Side-chain substitutions in a nanobody against a Serratia toxin

The target, a toxin from Serratia: MPIYKLSVLADEDIYHIVRYTLQHFGLTQAKRYHEELIKVFELLAQNAGLGAECHWVCQDMRRFQYKKHGIYIIKQGDEVLISRVLHQSMDIEALDFPT

The starting nanobody, numbered sequentially along its chain: EVQLVESGGGVVQPGRSLRLSCAASGFFIIFYAMHWVRQAPGKGLEWIGNILADGTTKYNPSLKSLVTISRDDSTNTLYLQMNSLRAEDTAIYYCARAPPGGTSPDYLAYWGKGTLVTVSS

Here is the predicted structure of the unmutated complex.
């Protein structure tokens, strides 16, 4: 029943992650990590209170760390929006976070 | 950004074959279920079939003998081969991408603009 959506920017974030993984580690690793991210999104859809509050980004935004990536989410009614999926080293202050 | 661009439509005579293309950008098609859907004039949407991330295909039973879905991973392009075209196959043909991990046509988040196929004498 719990569902999630990806923002347009989050979908682009995943593309860049998969492209990087494919280029540097090969297809098997890229498929594995993509599947891992999907499982994390499903977990967050069922447990939207996971992660840490990110009120400096916007009210009700939460950040869940998975390996080297921060997954930014906001609960919207009965759904969870995956706002961004960003490498932990990125400077988030200049970035847009869809809500 | 995710984009899907269909091409290959046009006017074709009954009984002929036609191959439609869907060029994808902003994602790799081998990681998602990809679908073909059509809409005839004045009708609702009709699901044609899909190709899953692992390459398996499924088809609408009413169209199964007439259509084949394939893809070219190197060009990130989805194809729809249609054979023995009939007037009732006149429609706008769309490609669409399922959400990550999804296979169902009930929730298709990204759609192309469609390509018109007209089967006419």
């Amino acid at each position: 029943m719990p569902i999630y959506k990806l923002s347009v920017l989050a979908d682009e974030d995943i593309y860049h992650i998969v492209r990087y993984t494919l280029q540097h580690f090969g297809l098997t690793q890229a498929k594995r990590y993509h599947e891992e991210l999907i499982k994390v999104f499903e977990l967050l859809a069922q447990n939207a209170g996971l992660g840490a509050e990110c009120h400096w980004v916007c009210q009700d935004m939460r950040r869940f760390q998975y390996k080297k990536h921060g997954i930014y989410i906001i609960k919207q009614g009965d759904e969870v929006l995956i706002s961004r999926v960003l490498h932990q080293s990125m400077d988030i202050e200049a970035l847009d976070f869809p809500t | 950004e995710v984009q899907l661009v269909e091409s290959g439509g046009g006017v074709v005579q009954p009984g002929r074959s036609l191959r439609l293309s869907c060029a994808a950008s902003g994602f790799f098609i081998i990681f998602y279920a990809m679908h073909w859907v059509r809409q005839a004039p004045g009708k609702g949407l009709e699901w044609i079939g899909n190709i899953l991330a692992d390459g398996t295909t499924k088809y609408n039973p009413s169209l199964k003998s007439l259509v084949t879905i394939s893809r070219d991973d190197s060009t990130n392009t989805l194809y729809l081969q249609m054979n023995s075209l009939r007037a009732e196959d006149t429609a706008i043909y769309y490609c669409a991408r399922a959400p990550p991990g999804g296979t169902s046509p009930d929730y298709l988040a990204y759609w192309g603009k469609g390509t018109l196929v007209t089967v006419s004498s």

All structures and binding outcomes here were computed, not measured.

The first trial scored lysine in place of the binder's Gly26, valine in place of Phe27 and aspartate in place of Tyr32. The predicted verdict was a large loss. In the starting design, these CDR1 residues had only grazed the target, the first two at Tyr15 and the third at Asp11, Ile14 and His34. The variant could not be placed reliably. Aspartate may have been repelled by target Asp11, but the three effects could not be separated.

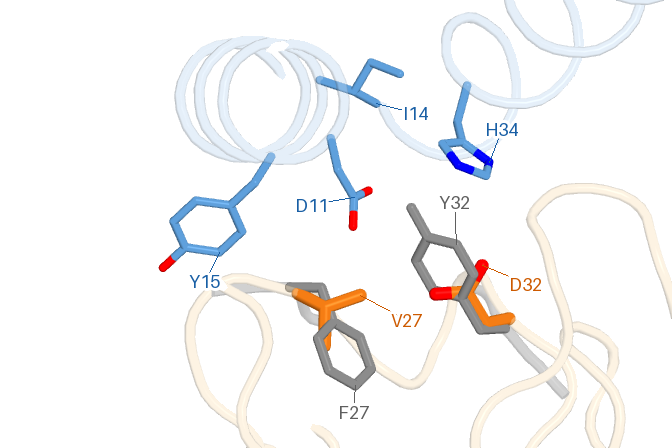
Aspartate in place of Tyr32 and valine in place of Phe27 (old side chains gray, new orange), with target Asp11, Ile14, Tyr15 and His34 in blue. Only one of the repeated predictions is pictured each time, with dashes for its possible hydrogen bonds; the discussion ignores those that don't recur across predictions.

The variant with leucine in place of Phe28 and alanine in place of Pro100 was predicted to bind far worse. Phe28 had rested against target Tyr15, Val18, Arg19 and Leu22, along one helix. Pro100, in CDR3, had touched target Leu6 and Ile38 and made a backbone hydrogen bond to Tyr4. Both substitutions removed nonpolar surface, and with no dependable structure, either could have been responsible.

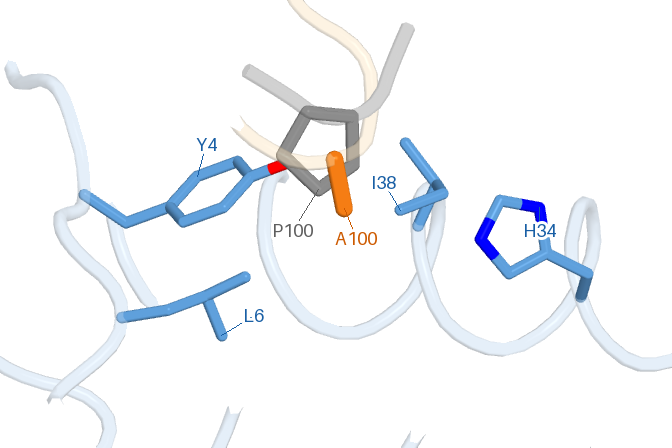
Alanine in place of Pro100, with target Tyr4, Leu6, His34 and Ile38.

The model suggested that aspartate in place of Tyr107 left affinity about where it was. This CDR3 tyrosine had no consistent contact, and aspartate only brushed target Pro2, so the position seemed peripheral. The starting design remained the running best.

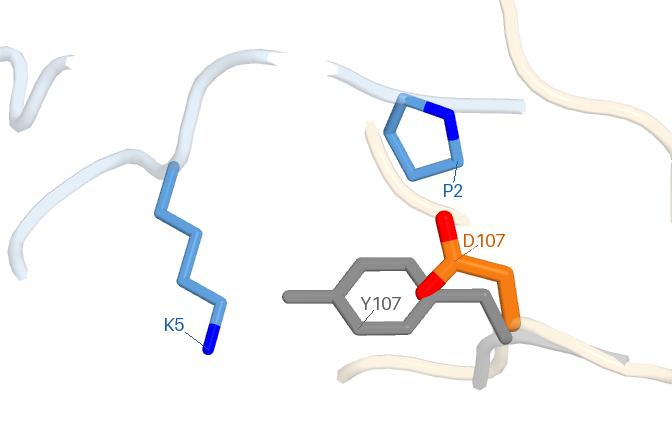
Aspartate in place of Tyr107, with target Pro2 and Lys5.

With histidine in place of Tyr32, glycine in place of Arg97 and serine in place of Pro100, the binder showed a large loss in computed affinity. Arg97, at the base of CDR3, had formed a salt bridge with target Asp11, which glycine cannot supply. That was a plausible cause, though it was not isolated and the variant's position on the target was uncertain.

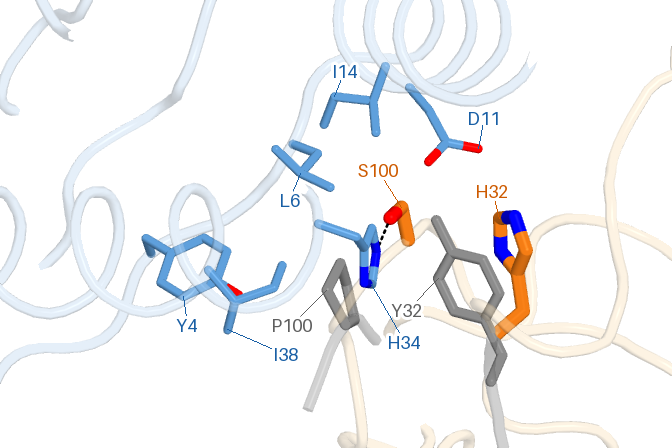
Serine in place of Pro100 and histidine in place of Tyr32, with target Tyr4, Leu6, Asp11 and His34.

Against the running best, leucine in place of Phe28 with phenylalanine in place of Tyr110 likely lost on predicted binding. Tyr110, in CDR3, had leaned on target Asp11, and phenylalanine lacks its polar hydroxyl. No trustworthy complex emerged. Both variants carrying Leu28 had now lost, hinting that the target helix suited a broad ring better than a smaller, branched side chain.

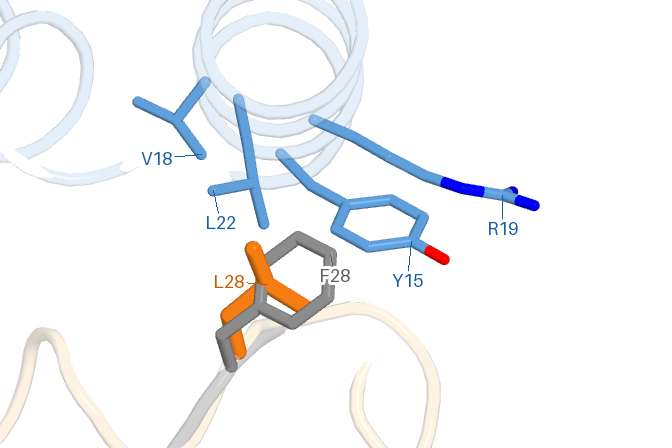
Leucine in place of Phe28, with target Tyr15, Val18, Arg19 and Leu22.

Alanine in place of Pro100 was then scored alone. The predicted verdict was neutral, and the substitution was not kept. Alanine gave up the contacts with target Leu6 and Ile38 but preserved the backbone hydrogen bond to Tyr4. The proline ring thus seemed dispensable, which pointed to Leu28, alone or in combination, as the problem in the second trial.

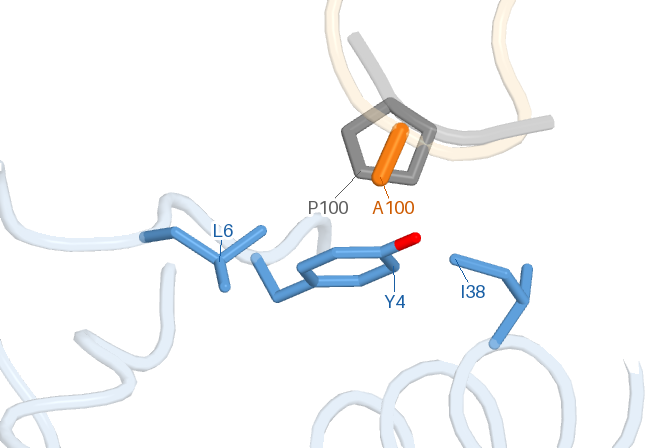
Alanine in place of Pro100, with target Tyr4, Leu6 and Ile38.

A variant combining tyrosine in place of Pro99, alanine in place of Pro100 and aspartate in place of Tyr107 was predicted to bind better. Pro99 had made no lasting contact, whereas tyrosine lay against target Tyr4 and Leu6. Ala100 kept the backbone bond and touched target Leu6, while Asp107 found no regular partner. Since the latter two substitutions had each been neutral alone, the new ring was the likeliest contributor. All three were carried forward.

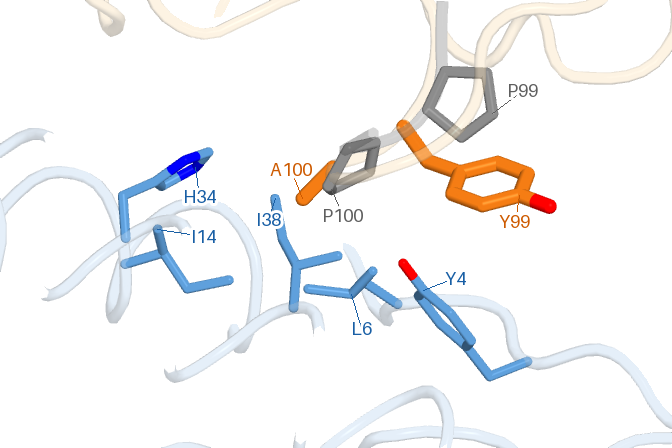
Alanine in place of Pro100 and tyrosine in place of Pro99, with target Tyr4, Leu6, Ile14, His34 and Ile38.

The model suggested that valine in place of Tyr99 left affinity lower than before. The contacts this position had made with target Tyr4 and Leu6 disappeared. Valine is hydrophobic but short, so the position apparently needed the reach of a larger side chain.

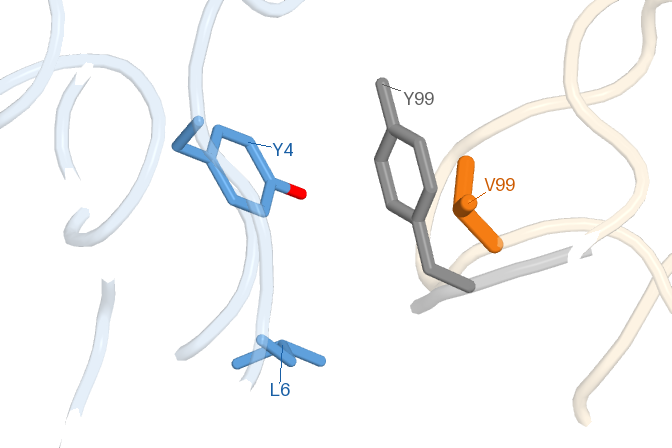
Valine in place of Tyr99, with target Tyr4 and Leu6.

After receiving methionine in place of Phe27, lysine in place of Phe31 and phenylalanine in place of Tyr99, the binder showed a steep drop in predicted affinity. Phe31, in CDR1, had nestled among target Val18, Leu27, Ala30, Lys31 and His34. Lysine would bring a positive charge to that largely nonpolar patch, close to the target's own Lys31. This remained an inference, since the substitutions came together and gave no reliable structure.

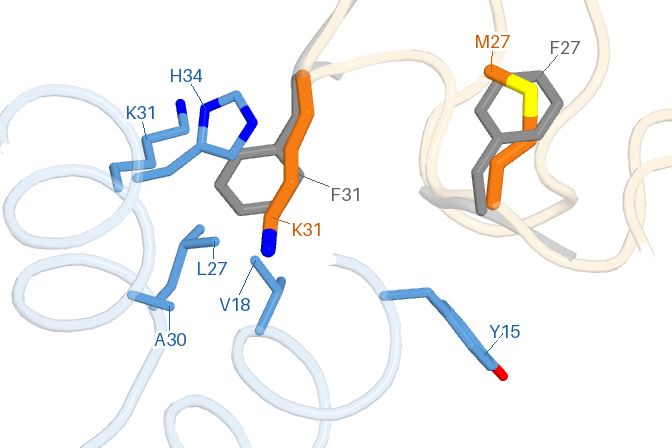
Lysine in place of Phe31 and methionine in place of Phe27, laid onto the earlier design's pose, with target Tyr15, Val18, Leu27, Lys31 and His34.

Against the running best, proline in place of both Phe28 and Ala100 likely lost heavily on modelled binding. The binder's placement became uncertain. Proline at 100 had been tolerated in the starting design, so suspicion fell more on position 28, where it removed the ring covering the target helix and may have bent CDR1.

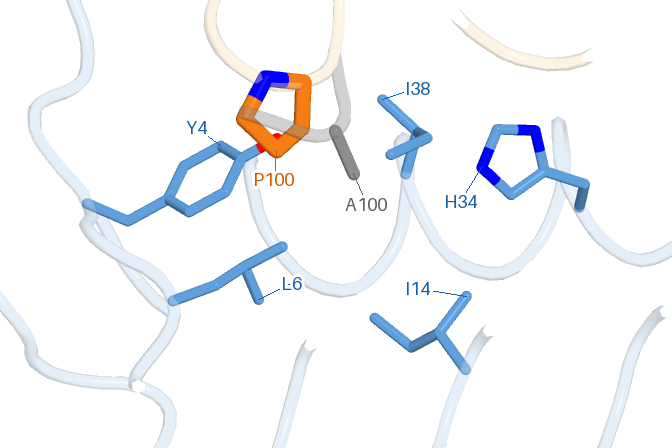
Proline in place of Ala100, with target Tyr4, Leu6, Ile14, His34 and Ile38.

The next trial scored methionine in place of Gly102. The predicted verdict was a gain. This CDR3 glycine had no persistent contact, while methionine reached target Tyr4, probably because its long, flexible side chain fits well against an aromatic ring. Met102 joined the running best.

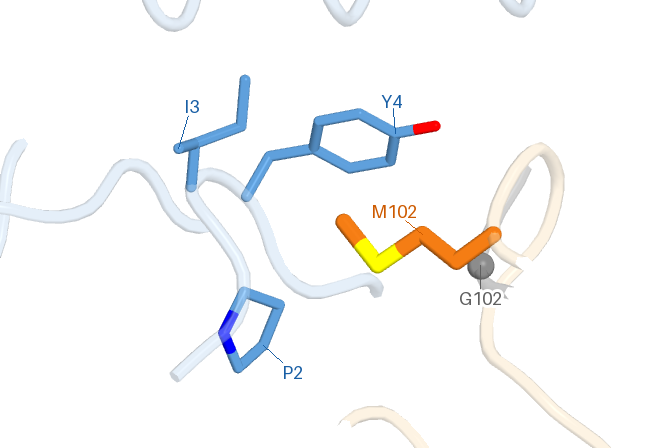
Methionine in place of Gly102, with target Pro2, Ile3 and Tyr4.

As for the variant with methionine in place of Phe27, tyrosine in place of Arg97 and phenylalanine in place of Tyr99, it was expected to bind far worse. Uncharged tyrosine could not reproduce the salt bridge to target Asp11. The binder's Tyr99, which by now rested on target Lys5, also lost its hydroxyl. Without a credible complex, the cost could not be apportioned.

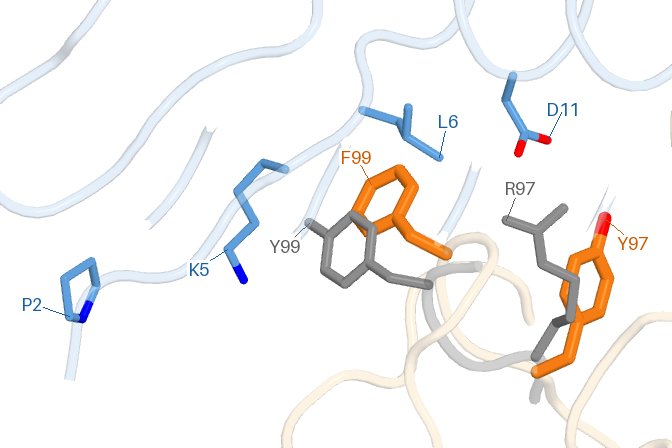
Phenylalanine in place of Tyr99 and tyrosine in place of Arg97, with target Pro2, Lys5, Leu6 and Asp11.

The model suggested that proline in place of Ala98 with tryptophan in place of Met102 left affinity higher than before. Tryptophan covered target Ile3 as well as Tyr4, and the binder's Tyr99 regained contact with target Leu6. Position 98 had no stable contact before or after. The wider ring may have covered the target strand better, and proline may have stiffened CDR3, but neither was tested alone. Both were kept.

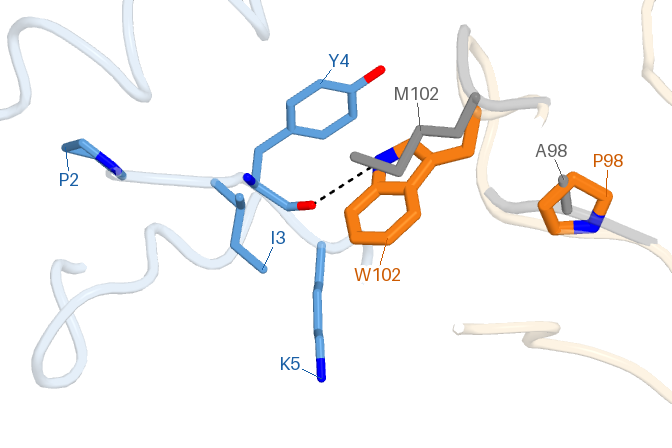
Tryptophan in place of Met102 and proline in place of Ala98, with target Pro2, Ile3, Tyr4 and Lys5.

With tyrosine in place of Phe27, glycine in place of Arg97 and leucine in place of Tyr110, computed affinity fell far below that of the running best. Target Asp11 had been held by the Arg97 salt bridge and, by this stage, a hydrogen bond from Tyr110. Removing both partners plausibly explained the loss, although the variant had no well-defined binding position.

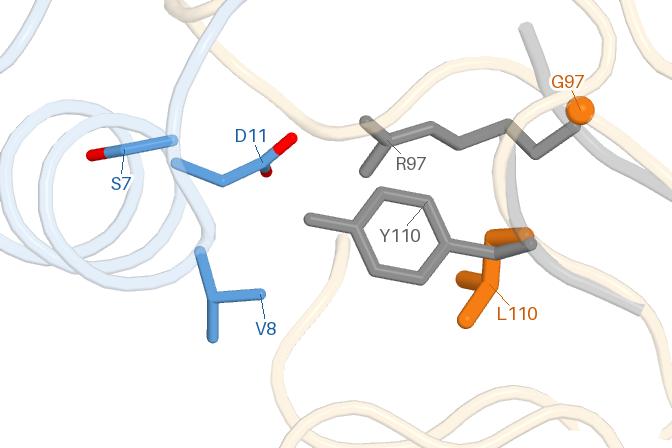
Leucine in place of Tyr110 and glycine in place of Arg97, laid onto the earlier design's pose, with target Ser7, Val8 and Asp11.

Against the running best, serine in place of Trp102 with leucine in place of Asp106 likely lost on predicted binding, by a wide margin. Small, polar serine did not maintain the contacts with target Ile3 and Tyr4, and position 106 did not engage the target steadily in either form. The missing ring was the more evident explanation, though an indirect effect of leucine on CDR3 remained possible.

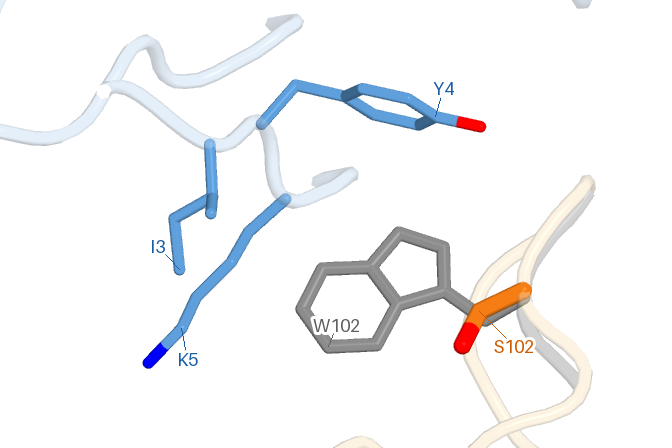
Serine in place of Trp102, with target Ile3, Tyr4 and Lys5.

Proline in place of Arg97 was scored by itself. The predicted verdict was a large loss, with no dependable structure. Glycine, tyrosine and proline here had all accompanied large losses, and none can form a salt bridge with target Asp11. This trial isolated the position's importance, although proline might also have distorted the backbone.

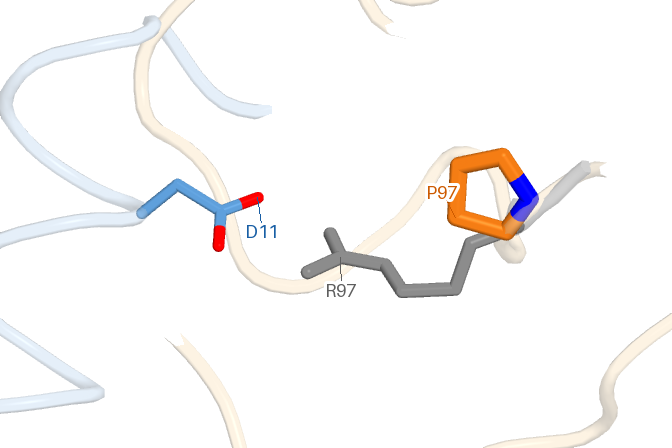
Proline in place of Arg97, laid onto the earlier design's pose, with target Asp11.

The variant with proline in place of both Tyr99 and Ala100 was predicted to bind far worse. Tyr99 had lain against target Lys5 and Leu6, and Ala100 had supplied the backbone bond to target Tyr4. Restoring the original residues removed the ring and, with Pro98, created three consecutive prolines that may have constrained the loop unfavorably. The modelled complex was too uncertain to confirm this.

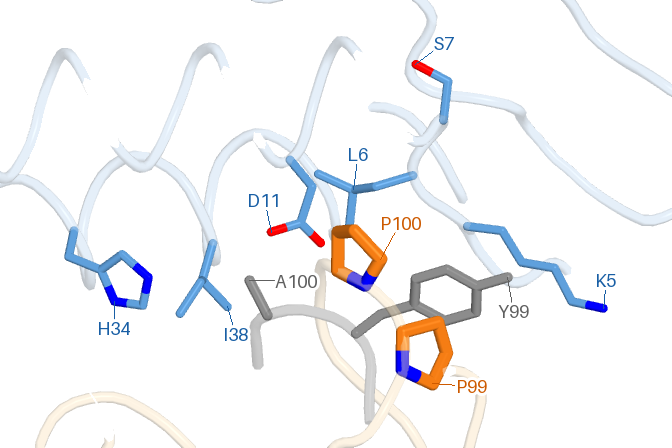
Proline in place of Ala100 and Tyr99, laid onto the earlier design's pose, with target Lys5, Leu6, Asp11, His34 and Ile38.

The best design overall came from the thirteenth trial. It carried Pro98, Tyr99, Ala100, Trp102 and Asp107, and was predicted to bind far better than the start.

Its sequence: EVQLVESGGGVVQPGRSLRLSCAASGFFIIFYAMHWVRQAPGKGLEWIGNILADGTTKYNPSLKSLVTISRDDSTNTLYLQMNSLRAEDTAIYYCARPYAGWTSPDDLAYWGKGTLVTVSS

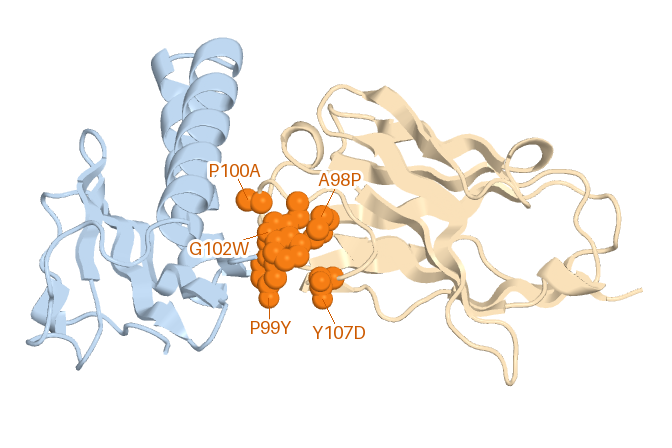
The whole final complex, with the target pale blue, the binder pale orange and side chains that differ from the start as orange spheres.

Taken together, the predictions favored a binder with aromatic rings on two target surfaces and a charged anchor. In CDR1, Phe28 and Phe31 covered the target helices. In CDR3, large rings at 99 and 102 covered the target strand from Ile3 to Leu6, while a small alanine at 100 sufficed for the backbone hydrogen bond. Positively charged Arg97 paired with target Asp11, supported by a hydrogen bond from Tyr110.

The predictions most directly disfavored replacing Arg97 or shortening Tyr99. On the weaker evidence of combined substitutions, they also argued against losing the ring at 28, putting a positive charge at 31, placing a small polar residue at 102 or filling positions 98 to 100 with prolines.